Engineer: The target is an OB domain-containing protein from durum wheat, Triticum turgidum subsp. durum, possibly just one domain of it: MRLRSPLSSVPANRGDGQAADADFLLDSWLGALRDLGGDRGWQQPGIGKIRVDRALDRACRVVGVVTLCTPNGYGDLMLNLKDPSGTIDASVHKKVLSNENLSKGLSVGSVIVLKQVAVLRPSSTVCYLNVTQKNVEKVLFVHLHIILL

The starting design is a 69-residue minibinder: MTEEEKLKLEDIQEFFSIEDKYDEKEEKLLEKYESGEASYEDFEELYNESVKELKKMEKKKEKKFKKLE

Predicted structure:
Amino acid sequence: MRLRSPLSSVPANRGDGQAADADFLLDSWLGALRDLGGDRGWQQPGIGKIRVDRALDRACRVVGVVTLCTPNGYGDLMLNLKDPSGTIDASVHKKVLSNENLSKGLSVGSVIVLKQVAVLRPSSTVCYLNVTQKNVEKVLFVHLHIILL
Amino acid sequence: MTEEEKLKLEDIQEFFSIEDKYDEKEEKLLEKYESGEASYEDFEELYNESVKELKKMEKKKEKKFKKLE
């Protein structure tokens, strides 16, 4: 269980790098957890489980920090998403980018919350998410969150 | 760019093309439903068609990726 205790003991847990990962101290990450009902939102299958569960064709919810954000030459956006359990590539359909509110917030350090997102596994070593507009529940912005507060 | 990366991009493009096609069909079906010309069963049929097409796409891509291995 991650962050079950409300005590914010500041010293990093030096047993694994994930407990010391500063990305999970970002306001965008903490805001996403708060919106999902605190620590209970972390009981959903994490990215690590999604990557290995070959029976899973749709992930009910994915919450991830954007660690990489690159155009793919066809108008879509390639992301790398990270949560405490792992990382996964995601392609974001260009129609999602046509929404200016979403496209302004999709940058490194933002958090994206996805619902019922397709999980594609064309081989034993390739696994990625395909994100359409219907899959985006919310985006929590680093820059816009700071500015709007 | 590697052949694996190229196939991944082709797979992504095909997936989004299929999603766009069925999103458009769903919009048209919704108009018919609101006018009384379509039923809930028509939405179920459209959904089932989309799932079949996506599964065909996945099988085709699996074969192409296996040739790289």

How does it sit on the target?

Analyst: It has no reliable placement. All structures and outcomes here are computed rather than measured, with effects on binding inferred from modelled complexes and their interfaces. Each round mutates the best design so far, the template, and is compared with it.

Engineer: What does Ile12Leu do, in the binder's first helix?

Analyst: It underperforms in silico. Leucine keeps the hydrophobic bulk but branches farther from the backbone. Neither version settles on the target, so there are no contacts to explain the difference. The starting design remains the template.

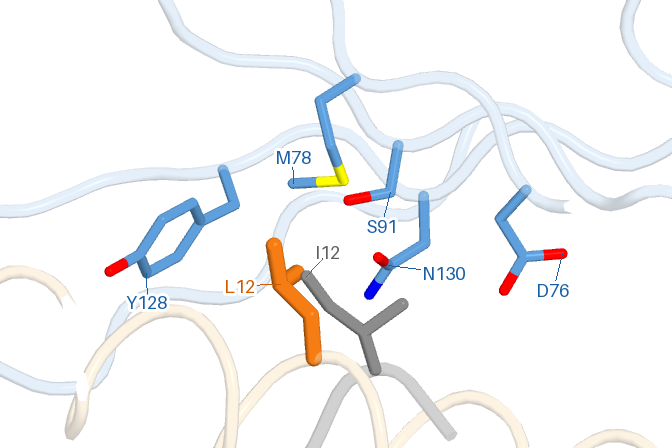
Ile12Leu, with the old side chain in gray, the new one in orange, and target residues including Ser91, Tyr128 and Asn130 in blue. In every panel, a dashed line is a polar contact in that particular model; the description keeps to bonds found in a majority of the models.

Engineer: And its neighbour, Asp11Glu?

Analyst: That is predicted to strengthen binding greatly. The binder now takes a defined position, with Glu11 resting against the target's Leu120, Pro122 and Tyr128 and hydrogen bonding to that tyrosine. The charge is unchanged, so the likely gain is reach: an extra methylene can carry the carboxylate to its partner while covering nonpolar surface. This becomes the template.

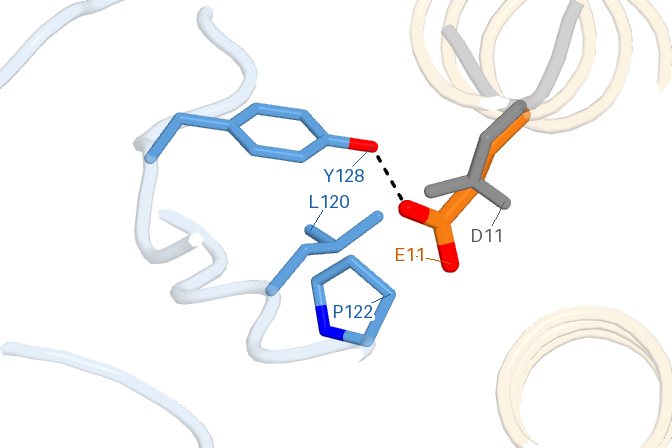
Asp11Glu beside the target's Leu120, Pro122 and Tyr128.

Engineer: How does Glu26Leu fare, farther along that helix?

Analyst: It is expected to reduce affinity sharply. Glu26 forms a salt bridge with the target's Lys134, which leucine cannot do. The binder docks differently, with Leu26 against the target's Lys49 and Val52. Both the lost charge pair and a new hydrophobic patch may contribute. The template keeps Glu26.

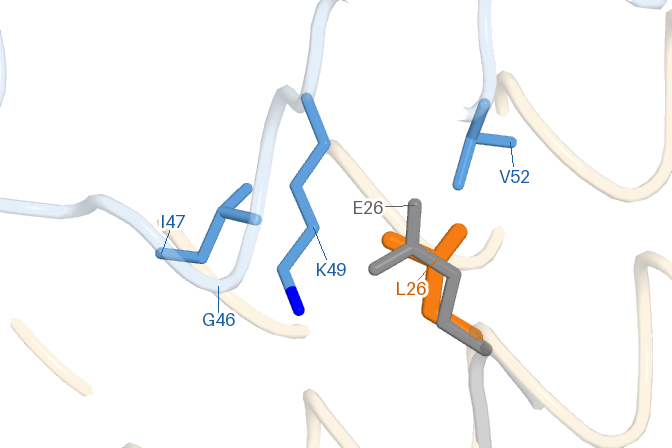
Glu26Leu near the target's Lys49 and Val52, with the old binder overlaid on the new pose.

Engineer: What about Glu4Leu with Gln13Glu?

Analyst: The pair is predicted to weaken binding and is dropped. Glu4 lies against the target's Val126, which leucine only grazes. Glu13 preserves glutamine's contact with the target's Tyr74 and hydrogen bonds to Asn72, but puts a negative charge near Asp76 in the same loop. The binder shifts, and its Phe65 leaves the target's Ser123. Repulsion is a plausible cause, though the two mutations are not separated.

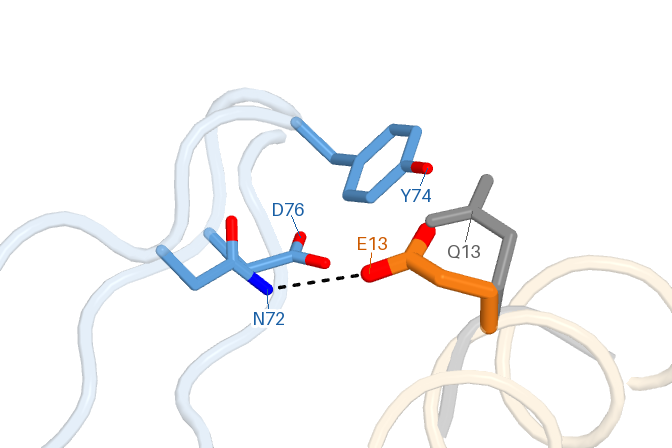
Gln13Glu with the target's Asn72, Tyr74 and Asp76.

Engineer: The next round combines Lys8Glu, Glu19Ile and Glu26Phe. What happens?

Analyst: They are predicted to be severely damaging. In the template, Lys8, Glu19 and Glu26 form salt bridges with the target's Asp89, Arg58 and Lys134, respectively. The mutations reverse the first charge and erase the others, and no dependable placement remains. Complementary charges probably help align the helix, and all three original residues stay.

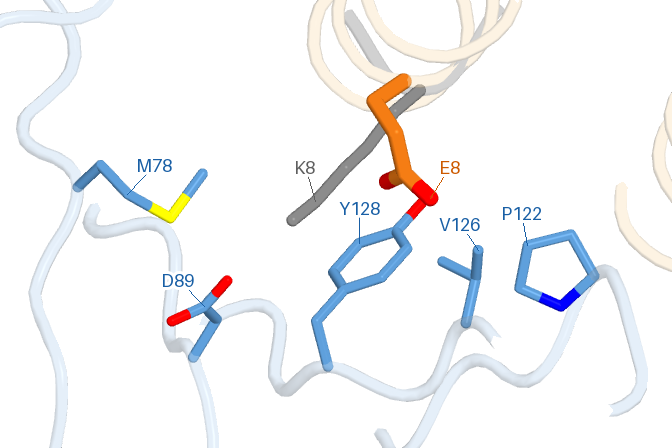
Lys8Glu near the target's Asp89 and Tyr128, with the variant overlaid on the earlier pose.

Engineer: And Lys8Leu, Glu19Asp and Asp23Gln?

Analyst: This set underperforms in silico by a wide margin and is discarded. Leu8 cannot pair with the target's Asp89, Asp19 has less reach toward its Arg58, and Gln23 gives up the charge that pairs with its Lys134. The binder has no clear docking position, though the blame cannot be assigned to any one mutation.

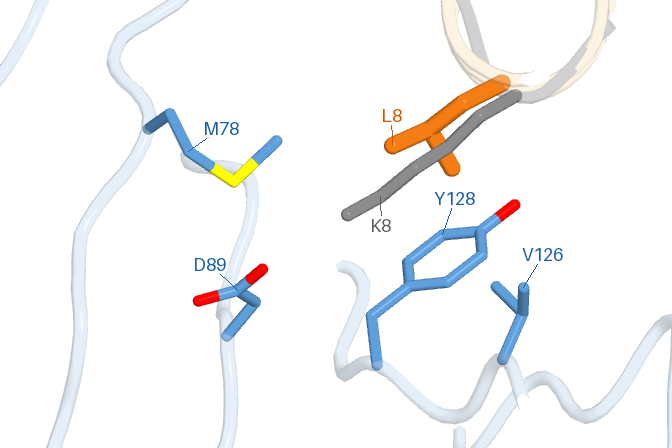
Lys8Leu, superimposed on the earlier pose, with the target's Asp89, Val126 and Tyr128.

Engineer: What does Lys61Phe do in the second helix?

Analyst: It is predicted to be advantageous and joins the template. Neither side chain touches the target consistently, so contacts do not explain the gain. Phenylalanine might improve packing within the binder, but that is conjecture.

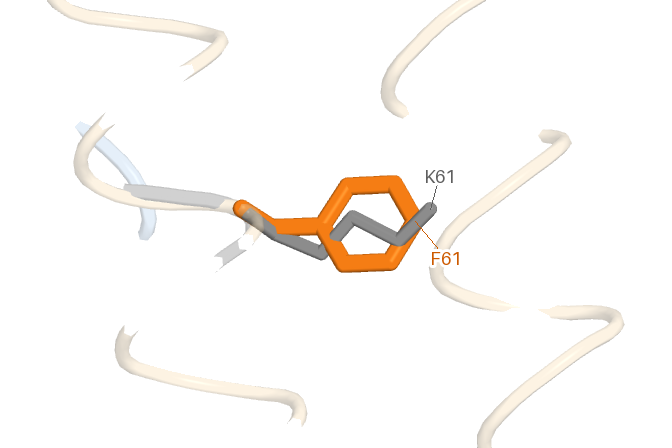
Lys61Phe, with no target residue close enough to be drawn.

Engineer: Back on the first helix, how about Phe15Arg?

Analyst: Binding is predicted to diminish steeply. Phe15 covers Ala118, Leu120 and Asn130 on the target's strands, and with arginine the binder has no settled position. That largely nonpolar patch presumably suits an aromatic ring better than a charged group that is costly to remove from water. Phe15 stays.

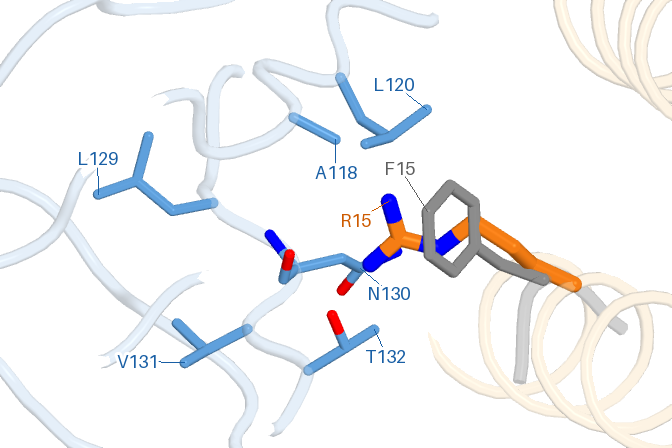
Phe15Arg, overlaid on the earlier pose, near the target's Ala118, Leu120 and Asn130.

Engineer: What is the result for Lys8Ser?

Analyst: It is expected to reduce affinity greatly. Lys8 both pairs with the target's Asp89 and lies along its Tyr128. Serine has neither the charge nor the length, and the docking becomes uncertain. This mutation isolates position 8, and fits with the glutamate and leucine variants in suggesting that a long, positive side chain matters. The template is unchanged.

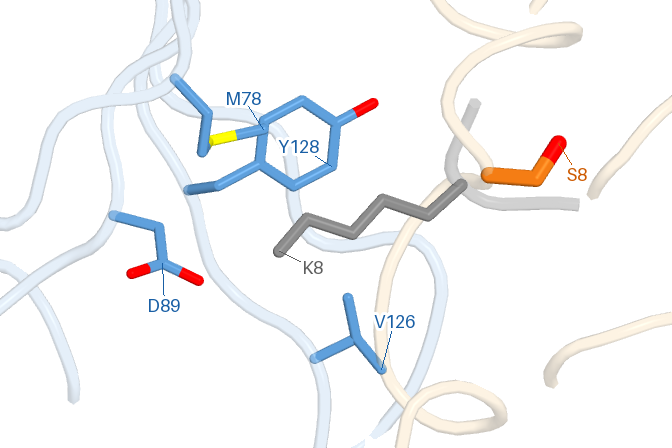
Lys8Ser, placed on the earlier pose, with the target's Asp89 and Tyr128.

Engineer: And Glu11Gln together with Glu62Val?

Analyst: The pair outperforms the template in silico, and both carry forward. Gln11 keeps the hydrogen bond to the target's Tyr128 and the contact with Leu120, though it leaves Pro122, so a charge seems unnecessary here. On the second helix, Val62 meets the target's Pro122 just as glutamate does. Valine may better match that nonpolar ring, but neither mutation can be credited alone.

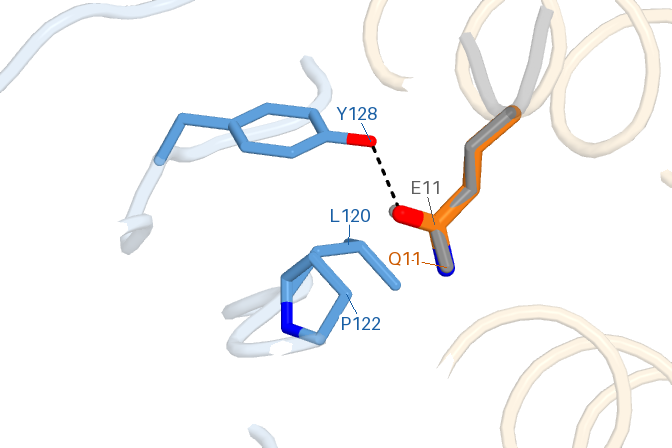
Glu11Gln beside the target's Leu120, Pro122 and Tyr128.

Engineer: What comes of Gln11Glu, Ile12Thr and Glu58Ala?

Analyst: Together they are predicted to boost binding, giving a new template. The restored Glu11 has the same partners as glutamine. Ile12 leans on the target's Ser91 and Tyr128, whereas threonine, which carries a hydroxyl, touches and hydrogen bonds to its Asn130. Binder position 58 moves from the target's Leu120 to Ala55.

Elsewhere, the binder's Lys8 gains a backbone hydrogen bond with the target's Tyr128. Lys8 and Phe65 both pick up the target's Val126, while Phe65 leaves its Ser123. Smaller side chains at 12 and 58 may let the helices seat better, though the gain belongs to the whole set.

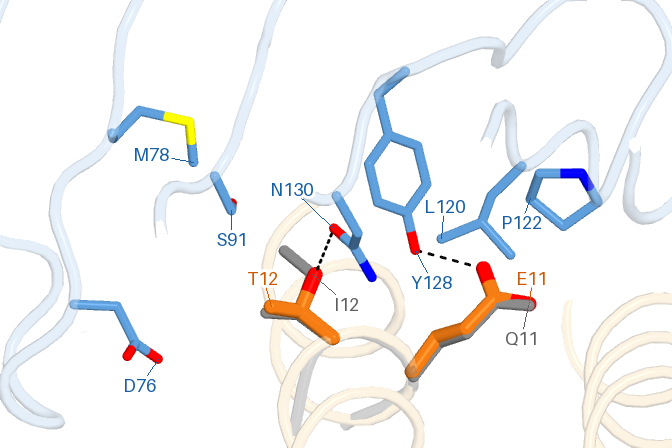
Ile12Thr and Gln11Glu among the target's Ser91, Leu120, Tyr128 and Asn130.

Engineer: How do Glu19Met, Asp20Glu and Glu69Tyr fare?

Analyst: They are predicted to weaken binding markedly, and none is kept. In the template, Glu19 pairs with the target's Arg58 and touches Thr132, while Asp20 hydrogen bonds to the target's His93 and forms a salt bridge with Lys95. The variant sits differently, with Met19 against the target's Leu30 and Gly46, and Glu20 without a stable partner. The binder's terminal residue 69 makes no lasting contact in either form. Disturbing the neighbouring acidic anchors is the likeliest explanation.

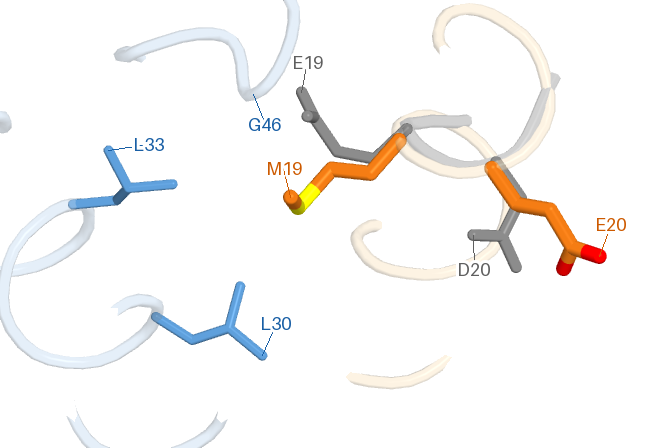
Glu19Met and Asp20Glu with the target's Leu30, Leu33 and Gly46, the old binder overlaid on the new pose.

Engineer: What about Phe16Leu?

Analyst: It is predicted to be highly damaging. Phe16 nestles among the target's Asp76, Ser91, Val92, His93, Asn130, Val131 and Thr132. With leucine, no trustworthy arrangement emerges. Hydrophobicity alone appears insufficient, perhaps because a broad, flat ring spans these strands better than a branched chain. The template retains Phe16.

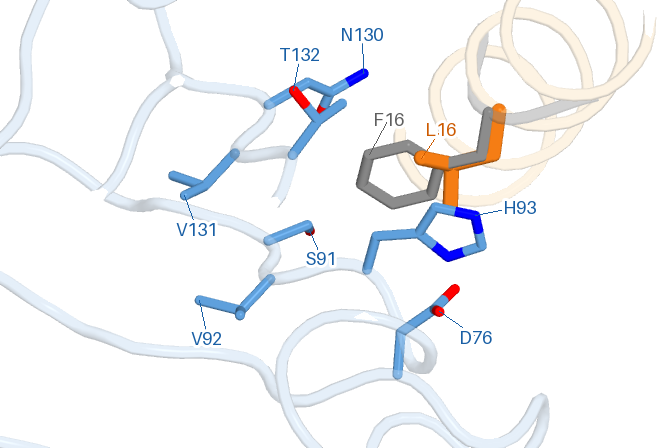
Phe16Leu, superimposed on the earlier pose, among target residues including Ser91, His93, Asn130 and Thr132.

Engineer: And Phe65Leu, on the second helix?

Analyst: That is predicted to be tolerated, with essentially no change. Phe65 rests on the target's loop residues Pro122 and Val126, and leucine keeps both while adding Ser123. Either hydrophobic side chain seems adequate for this loop. With no clear gain, Phe65 stays.

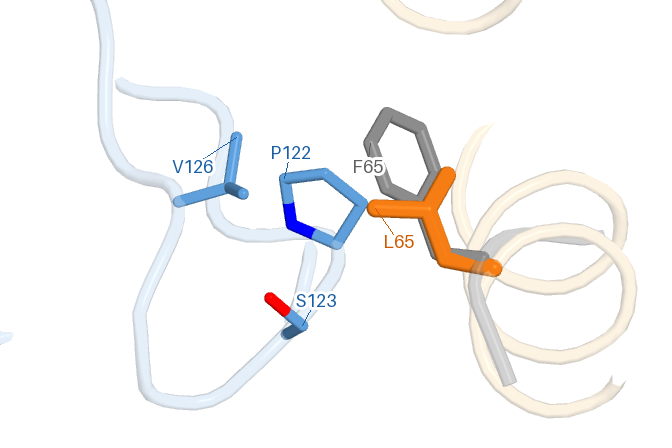
Phe65Leu beside the target's Pro122, Ser123 and Val126.

Engineer: What happens with Glu11Asp, Glu26Asp and Ala58Glu?

Analyst: Affinity is expected to fall substantially, so the template stands. Asp11 loses the hydrogen bond to the target's Tyr128 and only skims that area, while Asp26 loses the salt bridge to its Lys134. Where Ala58 simply touches the target's Ala55, Glu58 pairs with Arg54 and hydrogen bonds to the backbone of Ala55 and Leu56.

The binder's Phe15 and Leu54 gain the target's Leu56, Phe61 replaces Phe15 on its Leu120, and Val62 leaves its Pro122. The new contacts apparently fail to offset what the shorter acids can no longer reach.

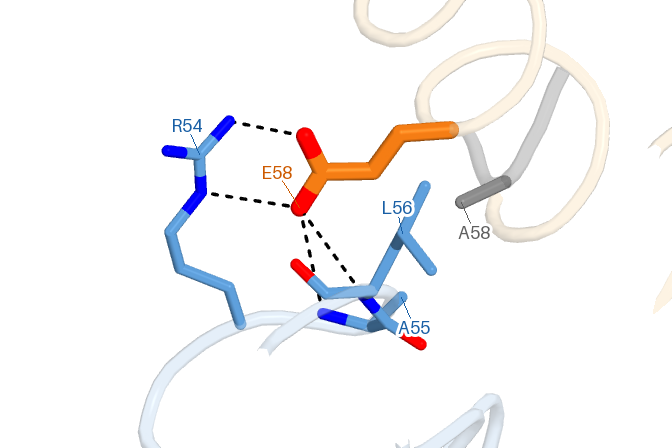
Ala58Glu with the target's Arg54, Ala55 and Leu56.

Engineer: How about Thr12Leu, Phe15Gln and Leu54Phe?

Analyst: That variant heavily underperforms in silico and is set aside. It removes the hydroxyl at the target's Asn130 and the ring over its Ala118 and Leu120, and enlarges binder residue 54, which only brushes the target's Leu56 and Arg58. The binder relocates: Leu12 meets the target's Pro6, Phe54 its Pro45, and Gln15 just reaches its Gln43. The losses at 12 and 15 plausibly undermine the original site, but their shares are unknown.

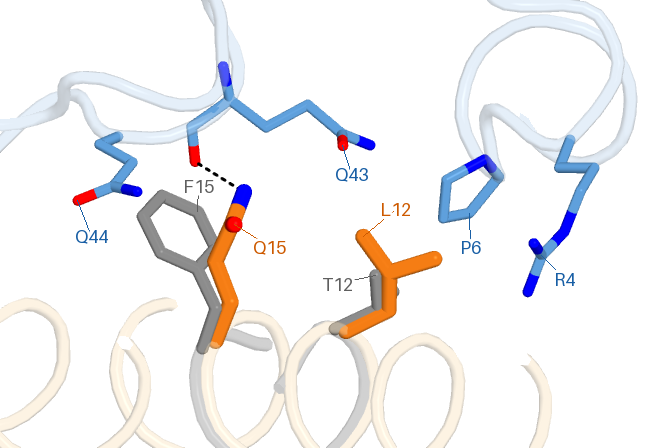
Phe15Gln and Thr12Leu near the target's Pro6 and Gln43, with the old binder overlaid on the new pose.

Engineer: And Glu11Ile, Phe16Ala and Ala58Met?

Analyst: The combination is predicted to diminish binding and is not adopted. Ile11 loses the hydrogen bond to the target's Tyr128, and Ala16 retains only His93 from phenylalanine's broad footprint on the target. Met58 extends beyond the target's Ala55 to Leu120 and Pro122. The binder's Thr12 and Glu19 gain hydrogen bonds to the target's Ser91 and Thr132, but Lys8 loses its salt bridge, and both it and Glu4 leave the target's Val126. The added contacts may cushion the loss, though it is unclear why this variant stays docked when Phe16Leu does not.

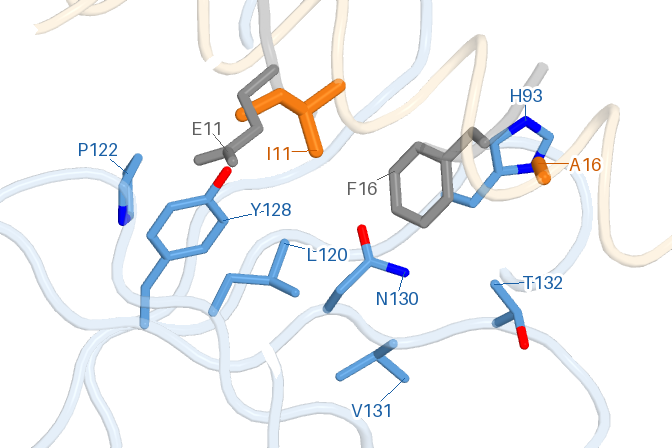
Phe16Ala and Glu11Ile with target residues including His93, Leu120, Tyr128 and Asn130.

Engineer: Which design comes out best overall?

Analyst: The template carrying Asp11Glu, Ile12Thr, Glu58Ala, Lys61Phe and Glu62Val. It far outperforms the starting design in silico and has a confidently modelled interface. Its sequence is: MTEEEKLKLEETQEFFSIEDKYDEKEEKLLEKYESGEASYEDFEELYNESVKELKKMAKKFVKKFKKLE

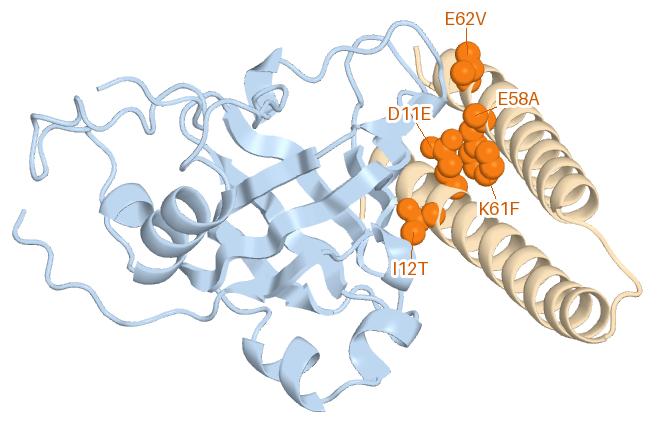
The final complex, with the target in pale blue, the binder in pale orange, and side chains that differ from the start as orange spheres.

Engineer: What does this target want from a binder?

Analyst: The predictions favor a helix laid across the target's strands, centred on aromatic rings: Phe15 over the target's Ala118 and Leu120, and Phe16 between its Ser91 to His93 and Asn130 to Thr132 stretches. Binder position 11 suits glutamate or glutamine, long enough to hydrogen bond to the target's Tyr128. Threonine at 12 fits the target's Asn130, though its benefit appears only in combination.

Around that centre, they favor matched charges: the binder's Lys8, Glu19 and Asp20 opposite the target's Asp89, Arg58 and Lys95, and the binder's Asp23 and Glu26 opposite Lys134. The second helix adds nonpolar contacts with the target's loops, through alanine at 58, valine at 62, and phenylalanine or leucine at 65. The binder's Phe61 is favored without a steady contact.

The predictions argue against replacing the central rings, removing Lys8, trading the salt-bridging acids for hydrophobic residues, and possibly placing an acid beside the target's Asp76. They also warn that conservative swaps can matter: aspartate for glutamate at binder position 11 keeps the charge but appears to sacrifice the reach.